Side-chain changes in a minibinder against a VOC domain-containing protein

The binder covers a largely nonpolar surface of its target, a VOC domain-containing protein. Strands and neighboring loops present methionines, prolines and aromatic rings, interspersed with serines and glutamates.

Target sequence: MVQQHSVSWFEIPTTDINRAQKFYETILDIEMVPMNFPSMQMRMFPVQDPMGGGISGALTHAPEFYQPQQNGVLVYLNANPDVQLVLDRIEAAGGKIVVPKTEVSPEIGYMAVFIDSEGNRVALHSIPVGQSQP

Starting binder, 71 residues: SEREDWAVARPLFIALASFLAMAKAGGELDFSEEEVLEVFRQGVDRFGVTDEETINKMVEVAREMIRRARQ

Predicted complex (target, then binder):
Amino acid sequence: MVQQHSVSWFEIPTTDINRAQKFYETILDIEMVPMNFPSMQMRMFPVQDPMGGGISGALTHAPEFYQPQQNGVLVYLNANPDVQLVLDRIEAAGGKIVVPKTEVSPEIGYMAVFIDSEGNRVALHSIPVGQSQP
Amino acid sequence: SEREDWAVARPLFIALASFLAMAKAGGELDFSEEEVLEVFRQGVDRFGVTDEETINKMVEVAREMIRRARQ
């Protein structure tokens, strides 16, 4: 059965969750929601339209189970309307741009890749200029 | 509406499930049920669910999740 979304939830591990929270809040211009369970701290990404089936995830601190990596799974974060707006904030926030804004195609839009404050490799995507998100 | 509130809260239940799975895998299930539920309630409040009857139903689902993880 083909699903509407291949992903239901994602987690980005951190060494310093407060540093990571500041980094992602700065580059994405969002306010994250803390959930500090025993032995696992989380900072949740906000969802704009919960009735529209929006997908959320969290920054996590659980050092006994997983740690930041550059060579693992690559998550593409939604950077609509323009990946460049996020990229412009990355270096000042403590990250590193490794693939600048790159057009995939006129139909697909743009991608970019960065290293976050924790050392994770993370990607971005934004839709073509002038399109609205569904 | 209650349906909108459950949709809003869906990620909070997934976050709780992730914690419980990790705690179970690590053998660290001696946490306080009420401490975990308080974290969950604060998340529900931060996500904007304000109807007390709905919140109570959500907390009871979370409580059952915790108890099943500990079995």

The binder meets this surface with its first two helices and the loop between them. All structures and outcomes here are model predictions, and none has been checked by experiment. Each variant is made from the running best, initially the starting binder, and its mutations carry forward only if it ranks higher.

1. I14M/F19Y/M22Y changes helix 1, where Ile14 touches target Trp9, Phe19 rests on target Phe37, Pro38 and Met40, and Met22 meets target Met40, Phe65 and Tyr66. The set is predicted to be tolerated, leaving the running best unchanged. The new residues keep every partner except Tyr66, although binder Leu12 loses target Met44. Similar nonpolar coverage probably explains the similar rank.

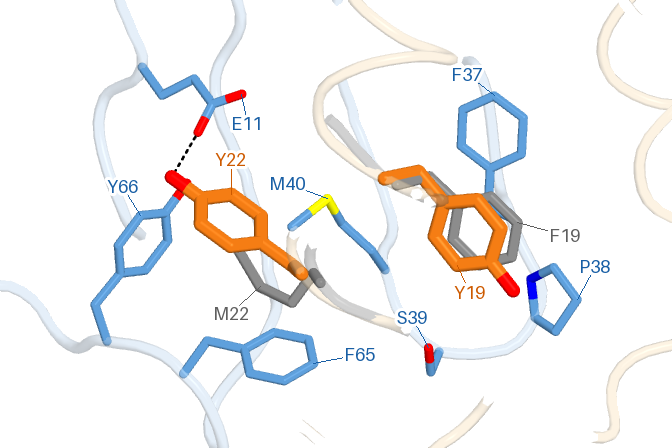
M22Y and F19Y near target Phe37, Met40 and Phe65, with old side chains gray, new ones orange and target residues blue. These views use one predicted model apiece and draw its polar contacts as dashes; the text goes by what most predictions agree on, which may be fewer bonds.

2. In S18M/E28N/F31I, the binder replaces Ser18, hydrogen-bonded to target Glu11, and two loop residues: Glu28, near the like charge of target Glu64, and Phe31, against target Pro38. This variant ranks lower. Met18 only grazes the target, and neither new loop residue holds a contact. Losing the hydrogen bond and packing may outweigh any relief of repulsion.

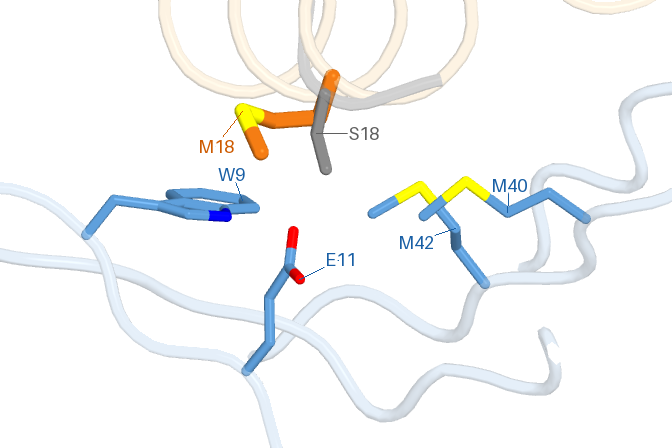
S18M beside target Trp9, Glu11 and Met40.

3. F47V shrinks a helix 2 residue that lies against target Val33 and Met44. The rank hardly moves, and the mutation is not kept. Val47 retains Val33 while binder Pro11 picks up Met44, suggesting that the ring is dispensable.

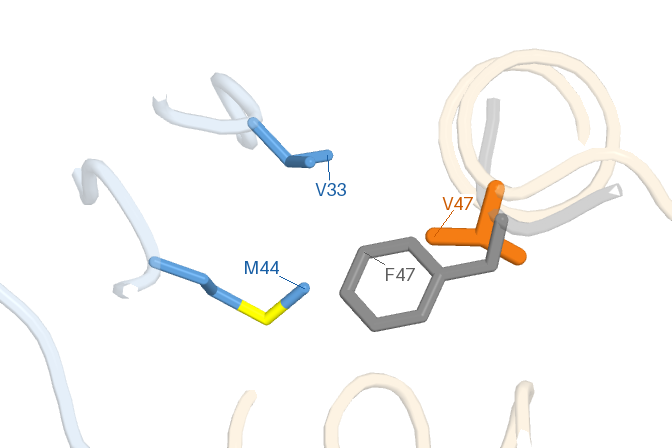
F47V with target Val33 and Met44.

4. F19D/V39S puts polar groups in place of binder Phe19, on target Phe37, Pro38 and Met40, and helix 2 Val39, on target Met35, Asn36 and Phe37. The pair is predicted to destabilize the complex. Asp19 hydrogen-bonds to target Ser39 and Met40, and the binder's new serine to the backbone of Asn36. These bonds may not repay the cost of stripping water from polar groups beside a hydrophobic patch.

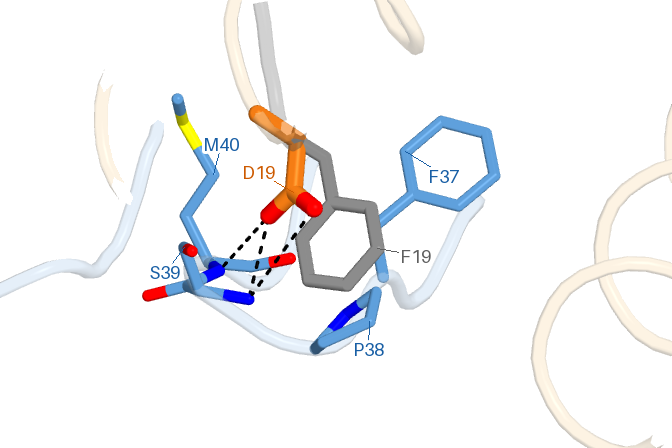
F19D with target Phe37, Pro38, Ser39 and Met40.

5. A15L enlarges a helix 1 alanine that sits against target Trp9 and Met42. It is predicted to be damaging. Leu15 additionally reaches target Met35, Phe37 and Met44, but binder Pro11 loses target Ser56. The extra bulk may shift the helix, so more contact need not mean a better fit.

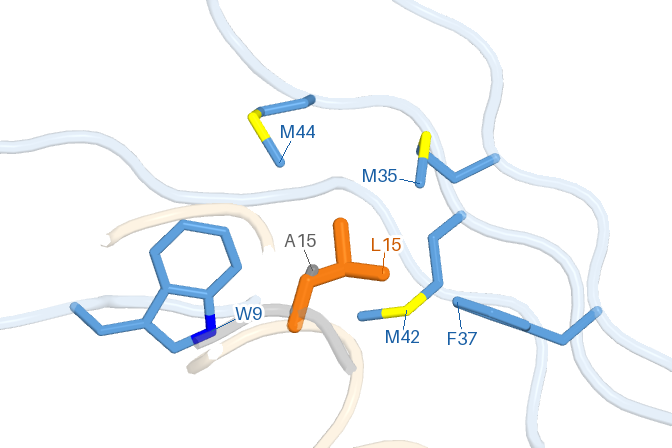
A15L among target Trp9, Met35, Phe37, Met42 and Met44.

6. M22R/V36F alters binder Met22, which touches target Met40, Phe65 and Tyr66, and helix 2 Val36, which touches target Phe37 and Pro38. The variant ranks far lower. No reliable bound arrangement emerges, so contacts cannot explain the result. A charge among nonpolar groups and crowding by the new ring are both possible causes.

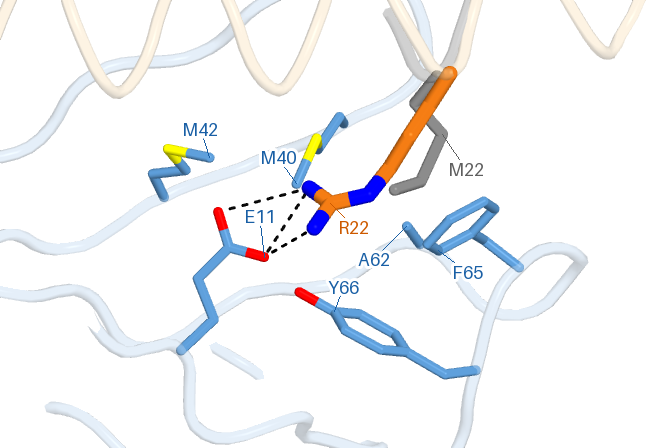
M22R near target Met40, Phe65 and Tyr66.

7. F19Y/G26M adds a hydroxyl to the binder ring on target Phe37, Pro38 and Met40, and a side chain to helix 1 Gly26, which scarcely reaches target Phe65. Predicted to stabilize the complex, the pair becomes the running best. Tyr19 keeps the ring's partners, Met26 lies against target Glu64 and Phe65, and binder Met22 and Glu28 engage target Ser39. The methionine's reach is a plausible cause, though neither mutation is tested alone.

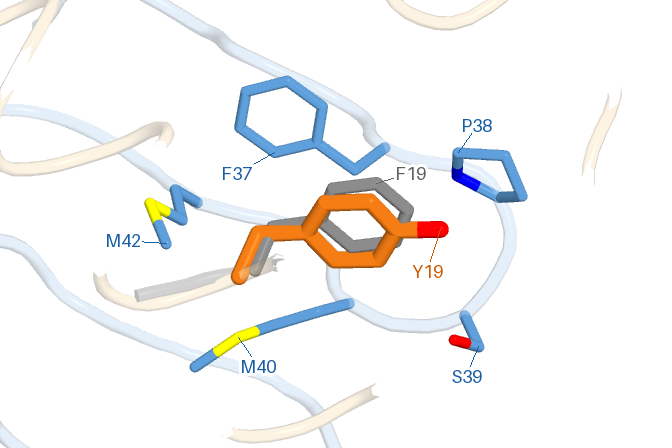
F19Y beside target Phe37, Pro38 and Met40.

8. M22L/E28N/R46W replaces binder Met22, on target Ser39, Met40 and Phe65; Glu28, hydrogen-bonded to that serine; and helix 2 Arg46, which touches target Val33 and bonds to the backbone of Pro34. The result ranks lower than the running best. Trp46 spreads over target Glu31, Val33 and Pro34, but both hydrogen bonds vanish and Leu22 loses Ser39. Any of these losses could contribute.

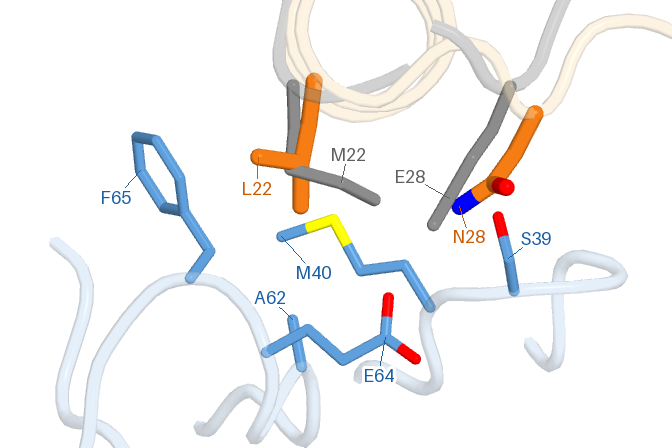
M22L and E28N near target Ser39, Met40, Glu64 and Phe65.

9. S18Y/M26Y places rings at binder Ser18, the partner of target Glu11, and Met26, which meets target Glu64 and Phe65. This is predicted to be severely damaging. Tyr18 rests on target Trp9 without the bond to Glu11, Tyr26 keeps only Phe65, and several contacts disappear elsewhere. The rings may be too bulky for helix 1 to sit as before.

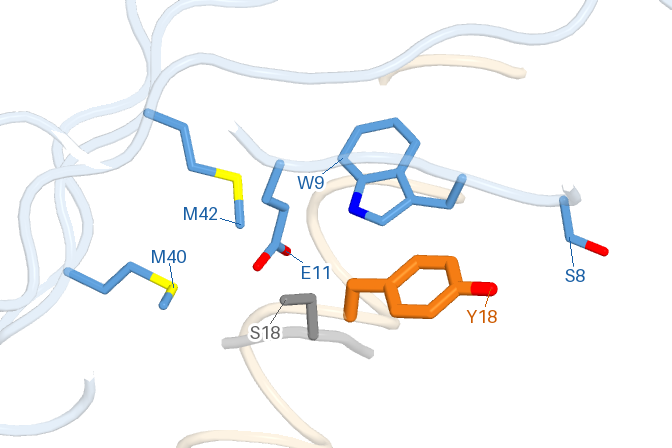
S18Y with target Trp9, Glu11 and Met42.

10. R46G removes the binder side chain that touches target Val33 and hydrogen-bonds to Pro34. The change is predicted to be tolerated, and the running best keeps its arginine. Gly46 merely brushes Val33, which suggests that the arginine's contacts bring little net benefit.

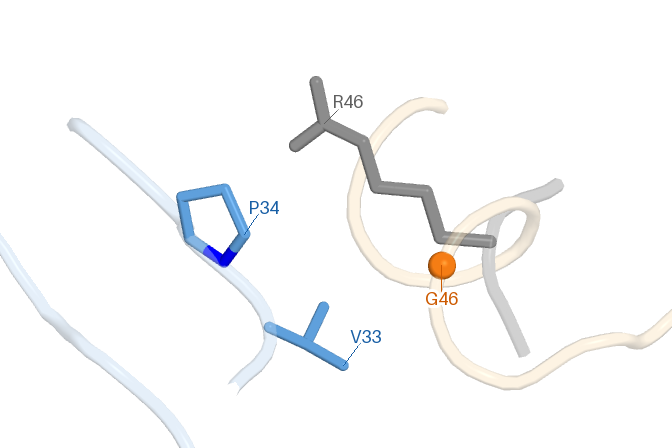
R46G beside target Val33 and Pro34.

11. Y19Q exchanges the binder ring covering target Phe37, Pro38 and Met40 for a flexible amide. It is predicted to destabilize the complex greatly. Gln19 keeps Phe37 and hydrogen-bonds to target Ser39, but loses Pro38 and Met40, while binder Glu28 loses its own bond to that serine. A polar contact apparently cannot replace broad aromatic packing here.

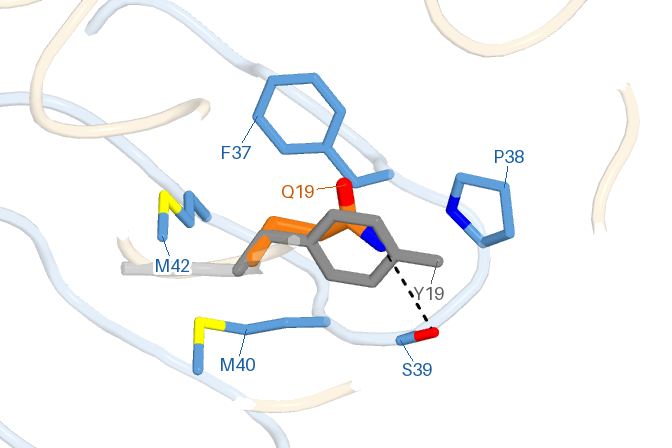
Y19Q with target Phe37, Pro38, Ser39 and Met40.

12. N56D adds a negative charge in binder helix 3, at a position without lasting target contact. The variant ranks about level and is not carried forward. Asp56 also stays off the target, the likely reason it matters so little.

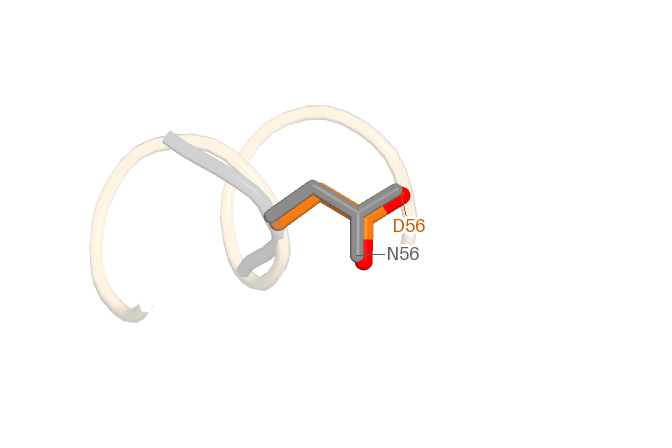
N56D, with no target residue near enough to draw.

13. V8R/M26H/E53A changes helix 1 Val8, on target Pro50; binder Met26, on target Glu64 and Phe65; and helix 3 Glu53, which has no regular partner. Together they rank lower. Arg8 keeps Pro50 and Ala53 stays free of the target, whereas His26 loses Glu64. Reduced packing at position 26 may be responsible, though contacts along helix 2 also shift.

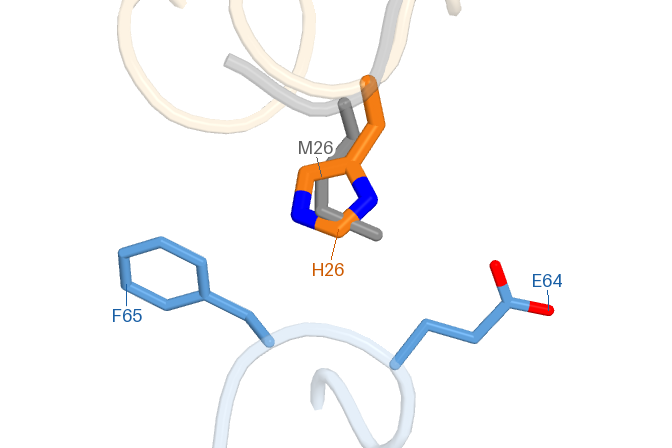
M26H beside target Glu64 and Phe65.

14. E4W/M22S/F47N involves helix 1 Glu4, on target Met51; binder Met22, on target Ser39, Met40 and Phe65; and binder Phe47, on target Val33 and Met44. The combination is predicted to be damaging. Trp4 adds target Pro50, but Ser22 loses Ser39 and Asn47 only skims Val33. Smaller polar residues probably cover these nonpolar patches less well.

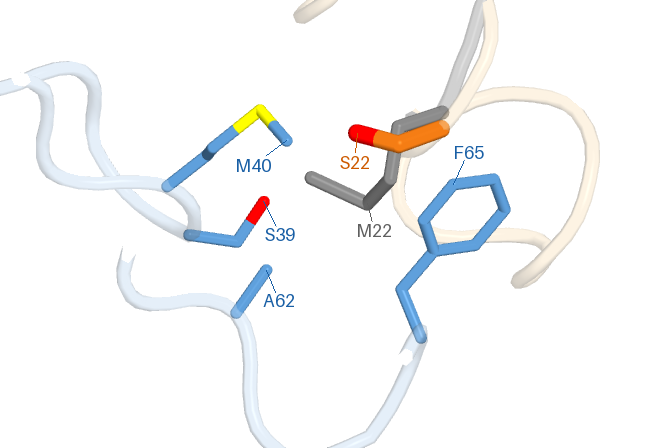
M22S near target Ser39, Met40 and Phe65.

15. V8R/L12A/R46G revisits binder Val8, on target Pro50, and Arg46, on target Val33 and Pro34, while trimming helix 1 Leu12, on target Met35 and Met44. The set is predicted to be advantageous and becomes the running best. Arg8 keeps Pro50, Ala12 keeps Met35, and Gly46 makes almost no contact. Binder Pro11 gains target Trp9, while binder Ala15 trades Trp9 for Met35. Since R46G alone is neutral, a resettling of helix 1 may be the cause, but no single mutation can be credited.

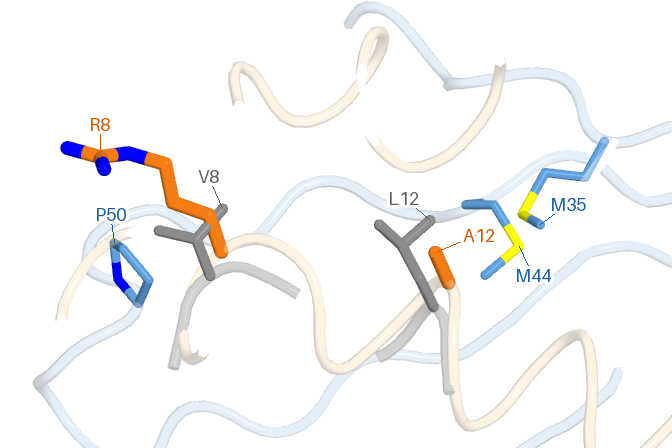
L12A and V8R with target Met35, Met44 and Pro50.

16. I14R puts a long, charged side chain where binder Ile14 touches target Trp9. It ranks higher and is carried into the running best. Arg14 lies against both target Ser8 and Trp9, although binder Pro11 loses the tryptophan. Arginine often pairs well with aromatic rings, and this or its longer reach may explain the gain.

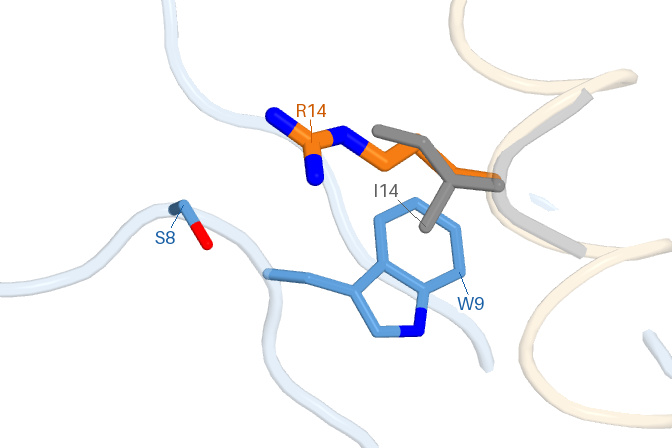
I14R beside target Ser8 and Trp9.

17. A12S/M22Q/E35N changes binder Ala12, on target Met35; Met22, on target Ser39, Met40 and Phe65; and helix 2 Glu35, on target Pro38. These mutations are predicted to destabilize the complex. Ser12 keeps its partner, Gln22 hydrogen-bonds to Ser39 while retaining Met40 and Phe65, and Asn35 nearly loses Pro38. Polar groups against methionines, or the reduced proline contact, may carry the cost.

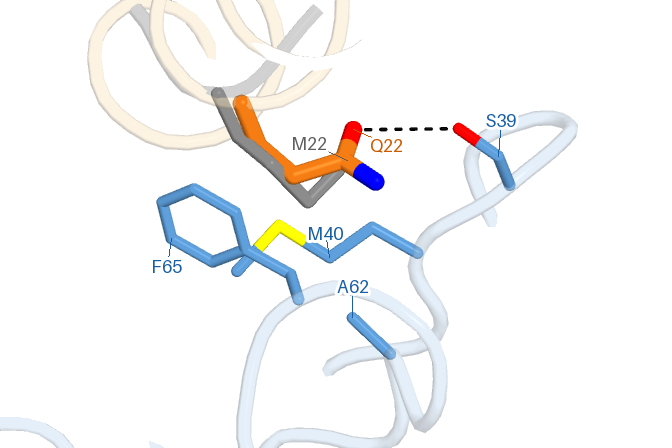
M22Q near target Ser39, Met40 and Phe65.

18. A12E/L16F/F47D replaces binder Ala12, on target Met35; helix 1 Leu16, on target Phe37; and binder Phe47, on target Val33 and Met44. The variant ranks much lower. Glu12 moves to Met44, Phe16 keeps Phe37, Asp47 hardly reaches Val33, and the start of helix 1 loses contacts with target Pro50 and Met51. Carboxylates facing a nonpolar surface are a likely cause.

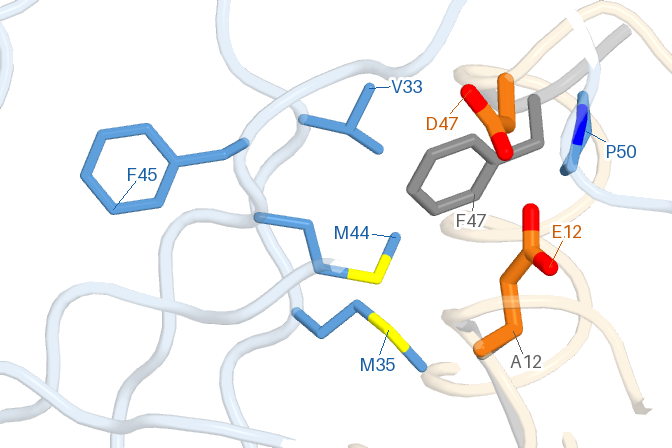
F47D and A12E with target Val33, Met35, Met44 and Pro50.

The best design overall is variant 16, which carries V8R/L12A/I14R/F19Y/G26M/R46G. It ranks far higher than the start, and its interface is predicted with confidence.

Final sequence: SEREDWARARPAFRALASYLAMAKAMGELDFSEEEVLEVFRQGVDGFGVTDEETINKMVEVAREMIRRARQ

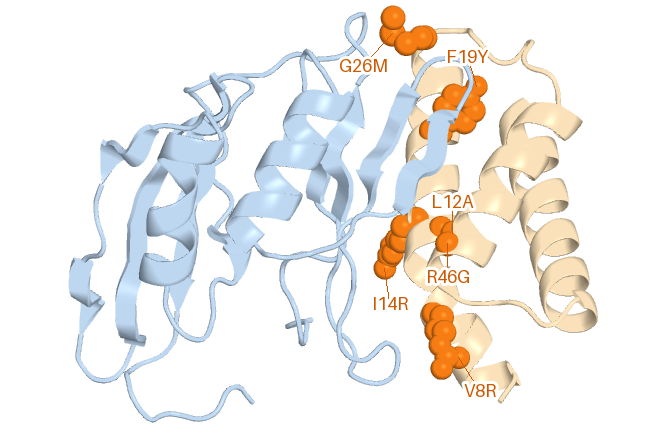
The final complex, with the target pale blue, the binder pale orange and side chains that differ from the start as orange spheres.

The predictions favor a mostly nonpolar binder face built around helix 1. The clearest preferences, isolated by single mutations, are an aromatic ring at binder position 19 over target Phe37, Pro38 and Met40, alanine rather than leucine at 15, and arginine at 14 beside target Trp9. Combined mutations suggest, less firmly, alanine at 12, serine at 18 to bond with target Glu11, and methionines at 22 and 26 against target Phe65, with tyrosine also tolerated at 22.

On helix 2, the favored design has valines at 36 and 39 against target Phe37 and a nonpolar residue at 47 against target Val33, while position 46 needs no side chain. The predictions advise against added bulk at binder positions 15 and 18, and against charged or small polar groups at 12, 19, 22 and 47, even where these offer new hydrogen bonds.